# Design review: a nanobody against a Pseudomonas DUF6966 protein

A histidine in a loop, at the edge of an otherwise largely helical surface, was the most distinctive residue of this binding site. The target was a DUF6966 domain-containing protein from an unclassified Pseudomonas, possibly just one domain of it, and the binder was a 122-residue nanobody (VHH). Every structure and outcome here was computed, and no affinity was measured.

Target sequence: MTKSISISATMIRMSALLRAGNKYEWAERLDQYRADLPHGYDFALSQIIGLYGGMGSLTDIVLYYDDQPLIDENNEFAELRTRLYELCMQH

Starting nanobody: QVQLAESGGGLVQAGGSLRLSCAASGRGFNNDQEGWFRQAPGKERDFVAGINRNLRKIYYADSVKGRFTITRDNYKNTLYLQMDSLKPEDTAVYYCKGLARDPSTGFEYVVWGQGTLVTVSS

Backbone model:
């Protein structure tokens, strides 16, 4: 399994969780960067890495449904977020 | 509303040069990550060149390395693509891509320009 395929699969699942938690704009941003992977891999990676910095970044997201935190989904999202970062930094 | 406006496209003979401009306007523009993409008829949009300011890195597609140069004028808030040694294969609509921040939520989102057509004749 290539690194690009692993990154893409991780992002697809993250986007699904984001949508389940009503983070549609975040899901769309991830989907756009994922779509860039085959068409400019190194630049796309730099964009994905940029999601982890600063206030209001990917690391600040908490998933809710009907004003309740989605506990299992947040746990899975946190694991995938860590995995995605690790995959992007394997250079 | 952030808007990106490309200009500088046109018809040029192979071996010629063009400079594309992408002027950003509106509140919330974020120049941390900007790039040029292109789409030829019947093909997917493809990467050309990009700047990541946070990493201080510039990226080029292999097909344009040595021929195209991306630069930015921060004072004019304008991204440029200098295209030299143009080939018929470079014929496409060229788009700029950037980031904008919604001032009410702070959320950042991807914004695209309308595109400018470059035609390279042999």
């Amino acid at each position: 399994m290539t690194k690009s395929i692993s990154i893409s699969a991780t992002m697809i699942r993250m986007s699904a969780l984001l949508r389940a938690g009503n983070k549609y704009e975040w899901a769309e941003r991830l989907d756009q960067y994922r779509a860039d992977l085959p068409h400019g891999y190194d630049f796309a990676l730099s964009q994905i890495i940029g999601l982890y910095g600063g206030m209001g970044s990917l690391t600040d997201i908490v998933l809710y449904y009907d004003d309740q935190p989605l506990i299992d989904e947040n746990n899975e999202f946190a694991e995938l977020r860590t995995r995605l970062y690790e995959l992007c930094m394997q250079h | 509303q952030v808007q990106l406006a490309e200009s500088g496209g046109g018809l040029v003979q192979a071996g010629g040069s063009l400079r594309l401009s992408c002027a950003a306007s509106g509140r919330g523009f974020n120049n941390d990550q900007e790039g040029w993409f292109r789409q030829a008829p019947g093909k997917e949009r493809d990467f050309v060149a990009g700047i990541n300011r946070n990493l201080r890195k510039i990226y080029y597609a292999d097909s344009v390395k040595g021929r195209f140069t991306i630069t930015r004028d921060n004072y004019k808030n304008t991204l440029y693509l200098q295209m030299d040694s143009l080939k018929p294969e470079d014929t496409a609509v060229y788009y700029c891509k950037g980031l904008a921040r919604d001032p009410s939520t702070g959320f950042e989102y991807v914004v695209w320009g309308q595109g400018t057509l470059v035609t390279v004749s042999s």

Residues are numbered sequentially along each chain, without an antibody numbering scheme.

In the starting model, the nanobody's framework residues E44, D46 and F47 gathered around that histidine, target H39. In CDR2, Y59 lay against target D42, F43 and S46, while N52 hydrogen-bonded to S46. From CDR3, K97 and E108 formed salt bridges with target D36 and R29 respectively, F107 rested on target E25 and W26, and V110 on target Q32. Each variant was built from the current lead, the best design so far, and compared with it.

## 1. Q33L

Q33L made no appreciable difference to predicted binding. In CDR1, the glutamine had rested against target Q47, whereas the leucine found no steady partner. Elsewhere, binder E34 picked up a hydrogen bond to Q47 and binder L99 settled against target R29, which may have offset the lost contact. The starting design remained the current lead.

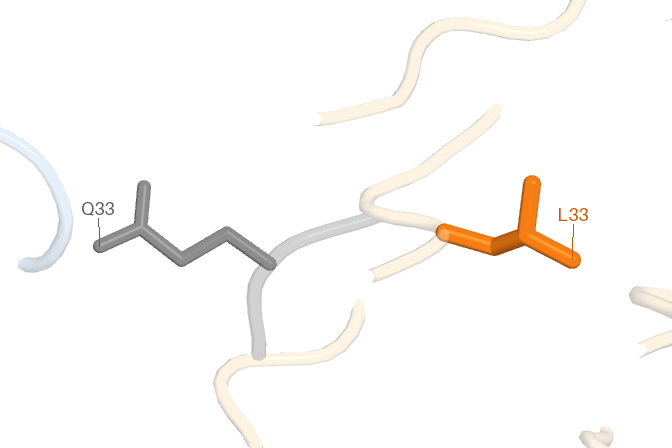
Q33L, with the old binder laid onto the new pose and no target residue near enough to draw; close-ups show the old side chain in gray, the new one in orange and target residues in blue. In every panel, a dashed line is a polar contact in that particular model; only those that persist from model to model count as bonds in the text.

## 2. G106Q

Predicted binding also held level with G106Q. Neither glycine nor glutamine at this CDR3 position kept in contact with the target, so the loop apparently had room for a polar side chain but no use for it. The substitution was not kept.

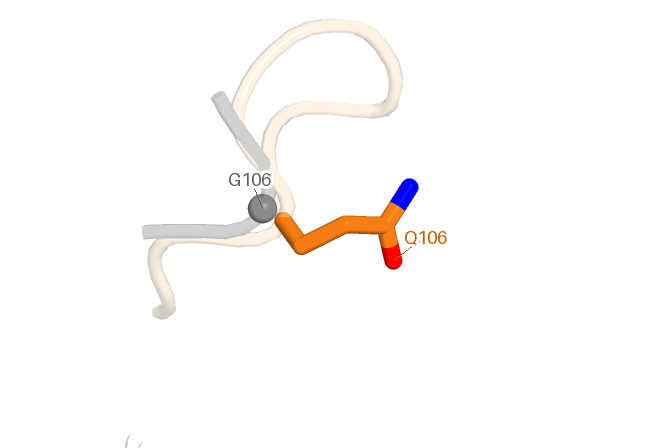
G106Q, with no target residue close enough to be drawn.

## 3. G50F

G50F brought a large predicted loss. The CDR2 glycine had only grazed target F43, and with phenylalanine in its place the complex could not be modelled with confidence. Glycine has no side chain, and a bulky ring here probably intruded on the space that F43 needed. G50 stayed.

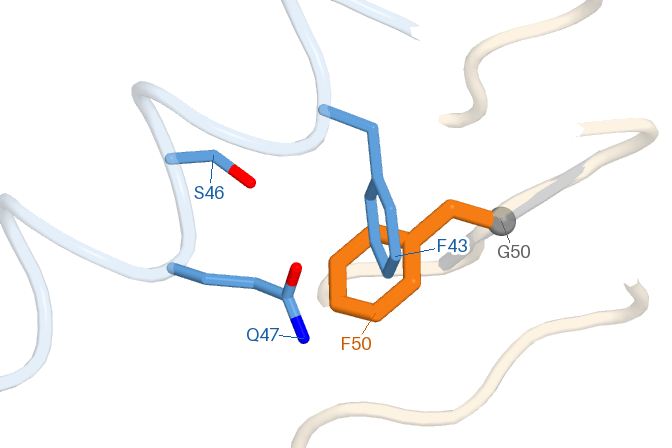
G50F, with the variant laid onto the earlier design's pose, beside target F43, S46 and Q47.

## 4. Y59L

The result of Y59L was a predicted loss. The CDR2 tyrosine had stretched across target D42, F43 and S46, while the leucine variant had no reliable pose. Leucine is hydrophobic but lacks tyrosine's flat ring and hydroxyl, so it may have been a poorer match for this partly aromatic, partly polar patch. The current lead was unchanged.

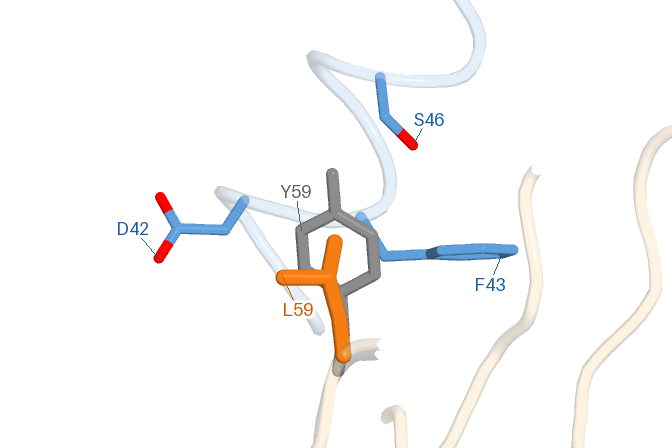
Y59L, shown with target D42, F43 and S46.

## 5. Y109K

Y109K produced a predicted gain. Neither the old nor the new CDR3 side chain touched the target steadily, so direct contacts did not explain it. Lysine may have altered the loop's conformation or offered a favorable charge near the target's acidic residues. This variant became the current lead.

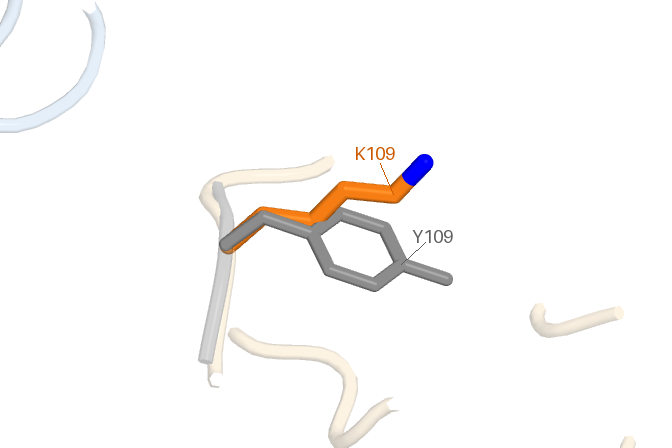
Y109K, with no target residue within drawing range.

## 6. K97R

A further predicted gain came with K97R. In the current lead, this CDR3 lysine formed a salt bridge with target D36 and a hydrogen bond with target Q47, and arginine kept both. Its longer reach and broad guanidinium group may have served those partners with better geometry.

The surroundings shifted too. Binder Q33 gained a hydrogen bond to target Y33, and binder D46 moved against target H39. Meanwhile, binder E44 and the backbone of binder F47 lost their hydrogen bonds to H39, and binder N52 lost its bond to the backbone of target S46. With such mixed changes, the source of the gain was uncertain. R97 was carried forward alongside K109.

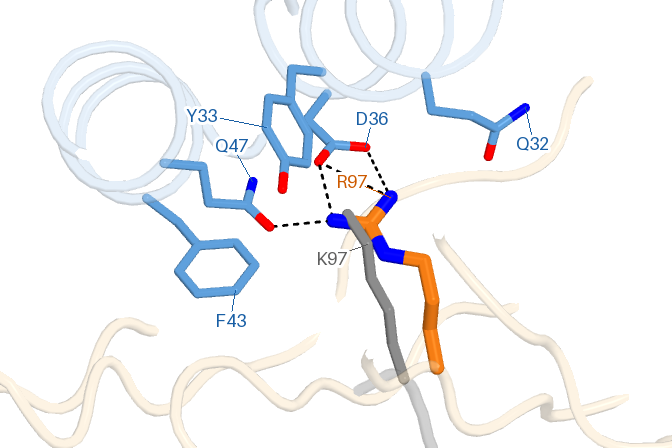
K97R among target Q32, Y33, D36, F43 and Q47.

## 7. Y59T

With Y59T, the predicted loss was large. Threonine still touched target D42 and F43, as tyrosine did in the current lead, but so short a side chain presumably covered much less of them. Binder E44 regained its hold on target H39, while binder F47 stopped packing against that histidine and binder W112 lost a hydrogen bond to target Q32. Keeping the same partners at position 59 was not enough, and the variant was dropped.

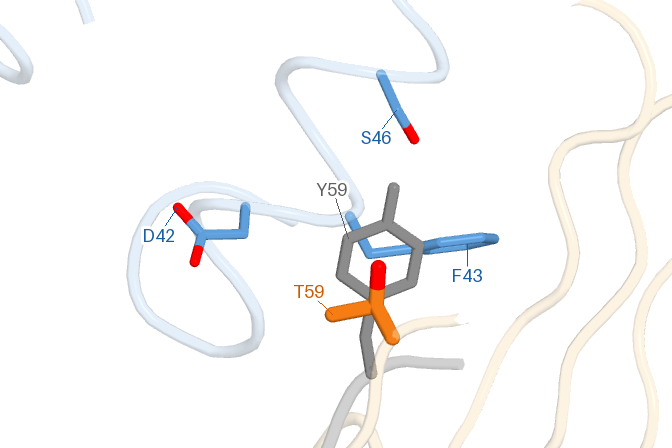
Y59T next to target D42, F43 and S46.

## 8. Q33L

Repeated on the lead carrying R97 and K109, Q33L again gave neither a predicted gain nor a loss. Leucine gave up the glutamine's hydrogen bond to target Y33 and its contact with target Q47, and binder R97 also lost its bond to Q47. The neighboring binder E34, however, formed hydrogen bonds to both target residues and seemed to take over the polar role. The current lead stood.

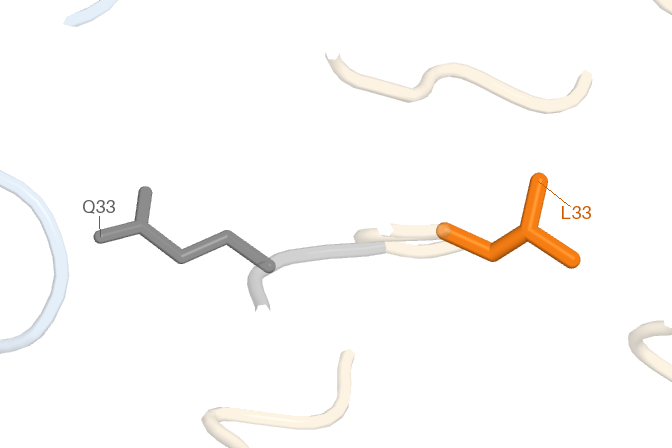
Q33L, with the old binder laid onto the new pose and no target residue close enough to appear.

## 9. Q33N

Q33N left predicted binding essentially where it was. The shorter amide still rested on target Q47 but no longer hydrogen-bonded to target Y33. Together with the leucine result, this suggested that the interface depended little on the side chain at binder position 33. Glutamine was retained.

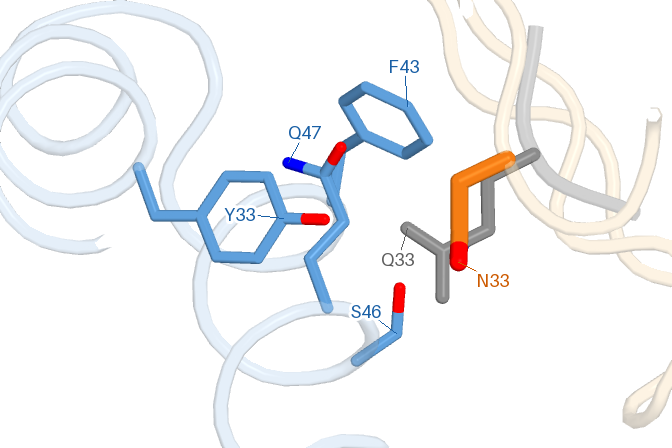
Q33N with target Y33, F43, S46 and Q47.

## 10. Y59L

On the current lead, Y59L caused a large predicted loss. Leucine kept the contact with target F43 but let go of target D42. The framework shifted as well: binder F37 moved from target D36 to F43, and binder D46 and F47 no longer lay against target H39, although binder E44 engaged it. The tyrosine may therefore have helped to seat the nearby framework. It stayed in place.

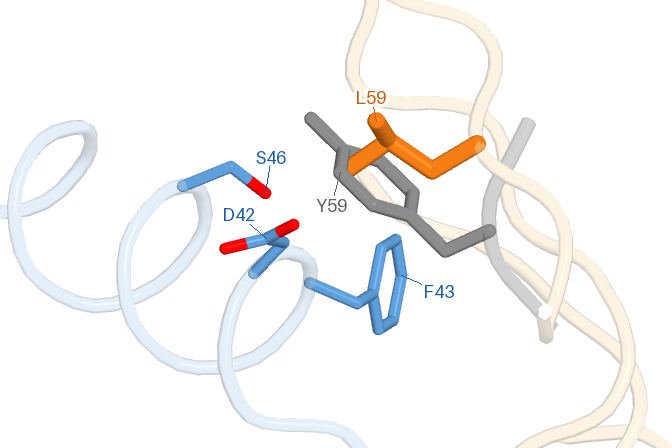
Y59L alongside target D42, F43 and S46.

## 11. L99R

L99R led to a large predicted loss. The CDR3 leucine had only brushed target R29 and Y33, yet arginine left the complex without a dependable pose. A long, positively charged side chain beside R29 could have caused repulsion, crowding or both. As at position 50, a light contact did not mean that the position was free to change, and the variant was set aside.

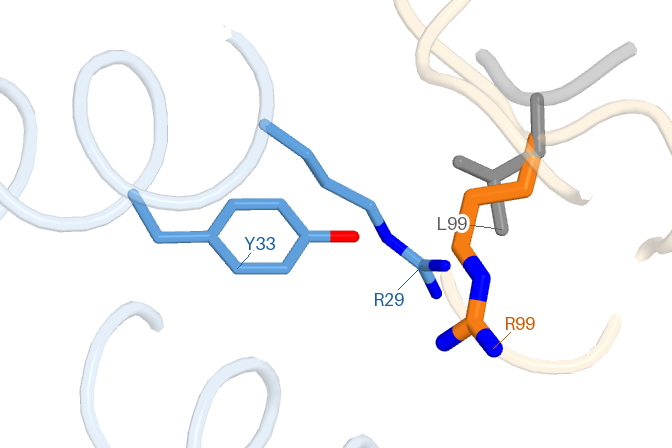
L99R near target R29 and Y33.

## 12. Y59M

Y59M registered a predicted loss, milder than those of threonine and leucine on the same lead. Methionine touched target D42 and F43 and also reached S46. Binder F47 recovered its backbone hydrogen bond to target H39, but it and binder D46 lost their packing there, and binder F37 again traded target D36 for F43. A long, flexible side chain seemed able to replace only part of what the ring supplied. Y59 was kept.

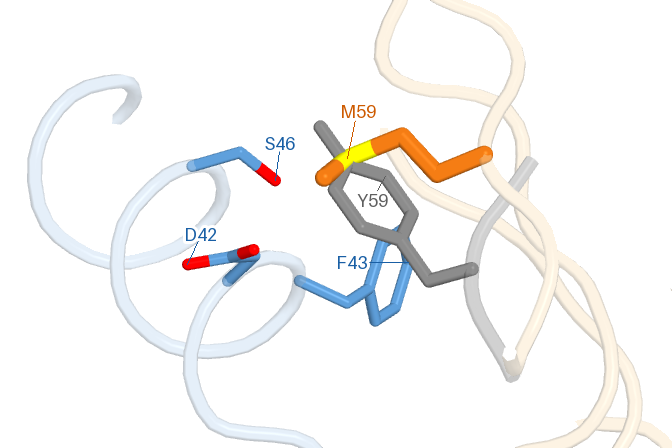
Y59M against target D42, F43 and S46.

## 13. Y59N

A large predicted loss followed Y59N. Where tyrosine had covered target D42 and F43, the small polar asparagine yielded no trustworthy model of the complex. Every replacement tried here lacked an aromatic ring and every one fell short, which pointed to the ring's size and flat face as the useful features. The current lead did not change.

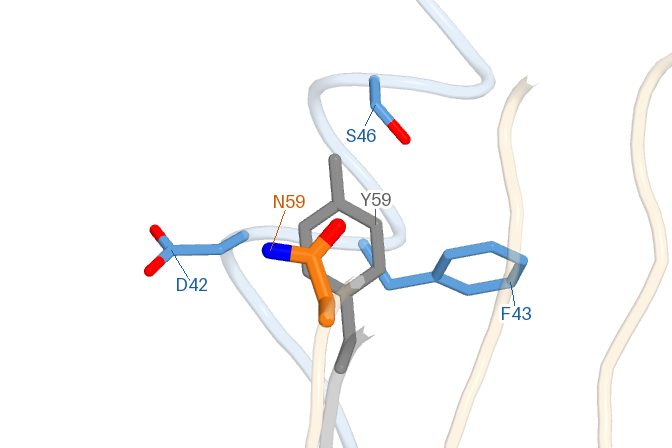
Y59N in the vicinity of target D42, F43 and S46.

## 14. I51T + N52D + R97N + L99P

The combination I51T + N52D + R97N + L99P gave a large predicted loss. Beforehand, I51 had skimmed target F43, N52 had hydrogen-bonded to target S46, R97 had engaged target D36 and Q47, and L99 had lain lightly on target R29 and Y33. No convincing pose emerged afterward.

Asparagine at 97 could not form the salt bridge, aspartate at 52 brought negative charge toward a surface bearing target D42, and proline may have distorted CDR3. Threonine also made position 51 smaller and more polar. Their effects could not be separated, and none was adopted.

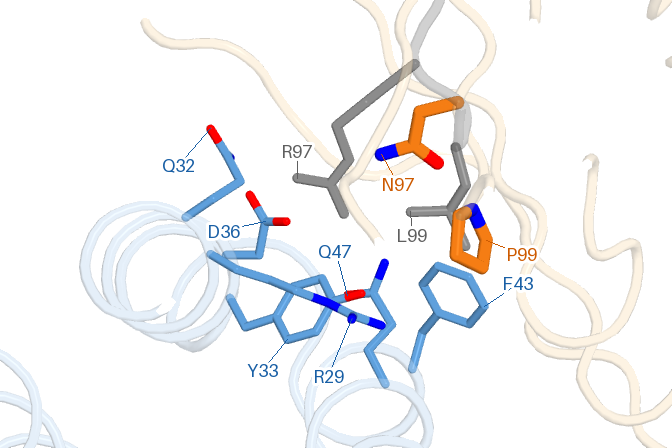
R97N and L99P with target R29, Q32, Y33, D36, F43 and Q47.

## 15. N52K + R97H + F107L + E108Q

For N52K + R97H + F107L + E108Q, the outcome was a large predicted loss. In the current lead, N52 bonded to target S46, R97 to target D36 and Q47, and the backbone of E108 to target R29, while F107 lay on target E25 and W26. The variant could not be placed confidently on the target.

Histidine is shorter than arginine and mostly uncharged at neutral pH, making it a doubtful partner for D36. Lysine replaced a compact amide, leucine removed an aromatic face beside W26, and glutamine removed a negative charge near R29. Any of these could have contributed, and all were discarded.

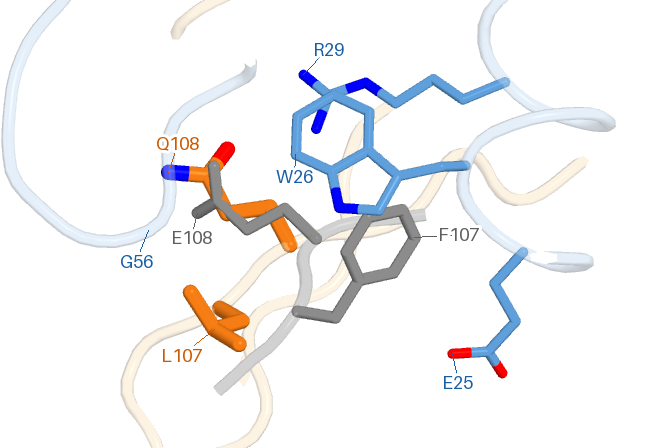
F107L and E108Q, with the variant laid onto the earlier design's pose, near target E25, W26, R29 and G56.

## 16. G28E + Q33L + G106Q + V110I

G28E + Q33L + G106Q + V110I delivered a predicted gain. In CDR3, valine 110 had touched only target Q32, whereas the larger isoleucine spread across target R29, Q32 and Y33. Binder Q106 just reached target M55, and CDR1 position 28 had no steady contact before or after. L33 again gave up its predecessor's contacts as binder E34 bonded to target Y33 and Q47. Binder N52 regained its bond to the backbone of target S46, while binder R97 and W112 lost theirs to target Q47 and Q32 respectively.

The wider packing of I110 was a plausible cause, since Q33L and G106Q had each been neutral alone. However, neither V110I nor G28E was tried separately, so the gain belonged to the set. All four substitutions were carried forward.

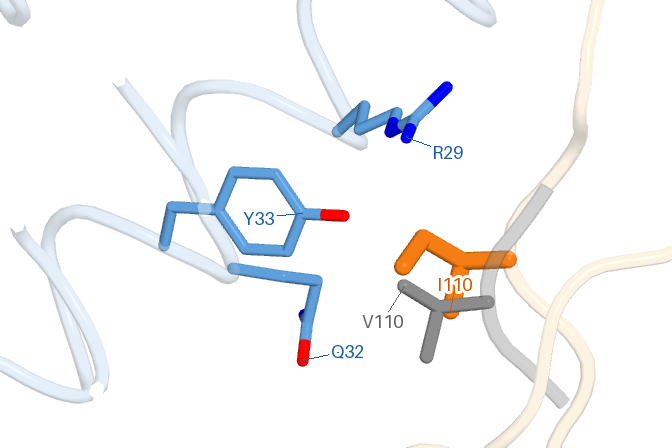
V110I with target R29, Q32 and Y33.

## The resulting design

Variant 16 was the best overall, carrying G28E + Q33L + K97R + G106Q + Y109K + V110I. It showed a large predicted gain over the start, although its modelled interface was only moderately confident. In that model, binder K109 formed a salt bridge with target E25, a contact not seen when the lysine was introduced.

Final nanobody: QVQLAESGGGLVQAGGSLRLSCAASGREFNNDLEGWFRQAPGKERDFVAGINRNLRKIYYADSVKGRFTITRDNYKNTLYLQMDSLKPEDTAVYYCRGLARDPSTQFEKIVWGQGTLVTVSS

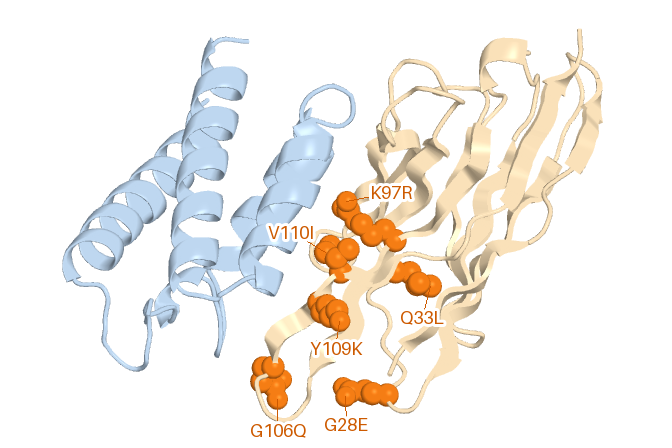
The whole final complex, with the target in pale blue, the binder in pale orange and the side chains that differ from the start as orange spheres.

## What this target wants from a binder

The predictions most clearly favored tyrosine at binder position 59, lying across target D42, F43 and S46, and a positive charge at position 97 facing target D36, with arginine ahead of lysine. They also preferred lysine to tyrosine at 109, near target E25. Isoleucine at 110 suited the surface of target R29, Q32 and Y33, though its support came only from a combined variant.

The rest of the modelled interface rested on contacts not tested one at a time. Binder D46 and F47 held target H39, and binder E34 and N52 supplied hydrogen bonds around target Y33, S46 and Q47. The aromatic binder residues F37, F107 and W112 lay on target D36, W26 and Q32 respectively.

The predictions favored keeping glycine at binder position 50 and leucine at 99, while positions 33 and 106 tolerated the substitutions tried. They argued against a bulky ring at 50, arginine at 99 beside target R29, non-aromatic replacements at 59, and combinations that replace R97 and N52 along with other CDR3 contacts.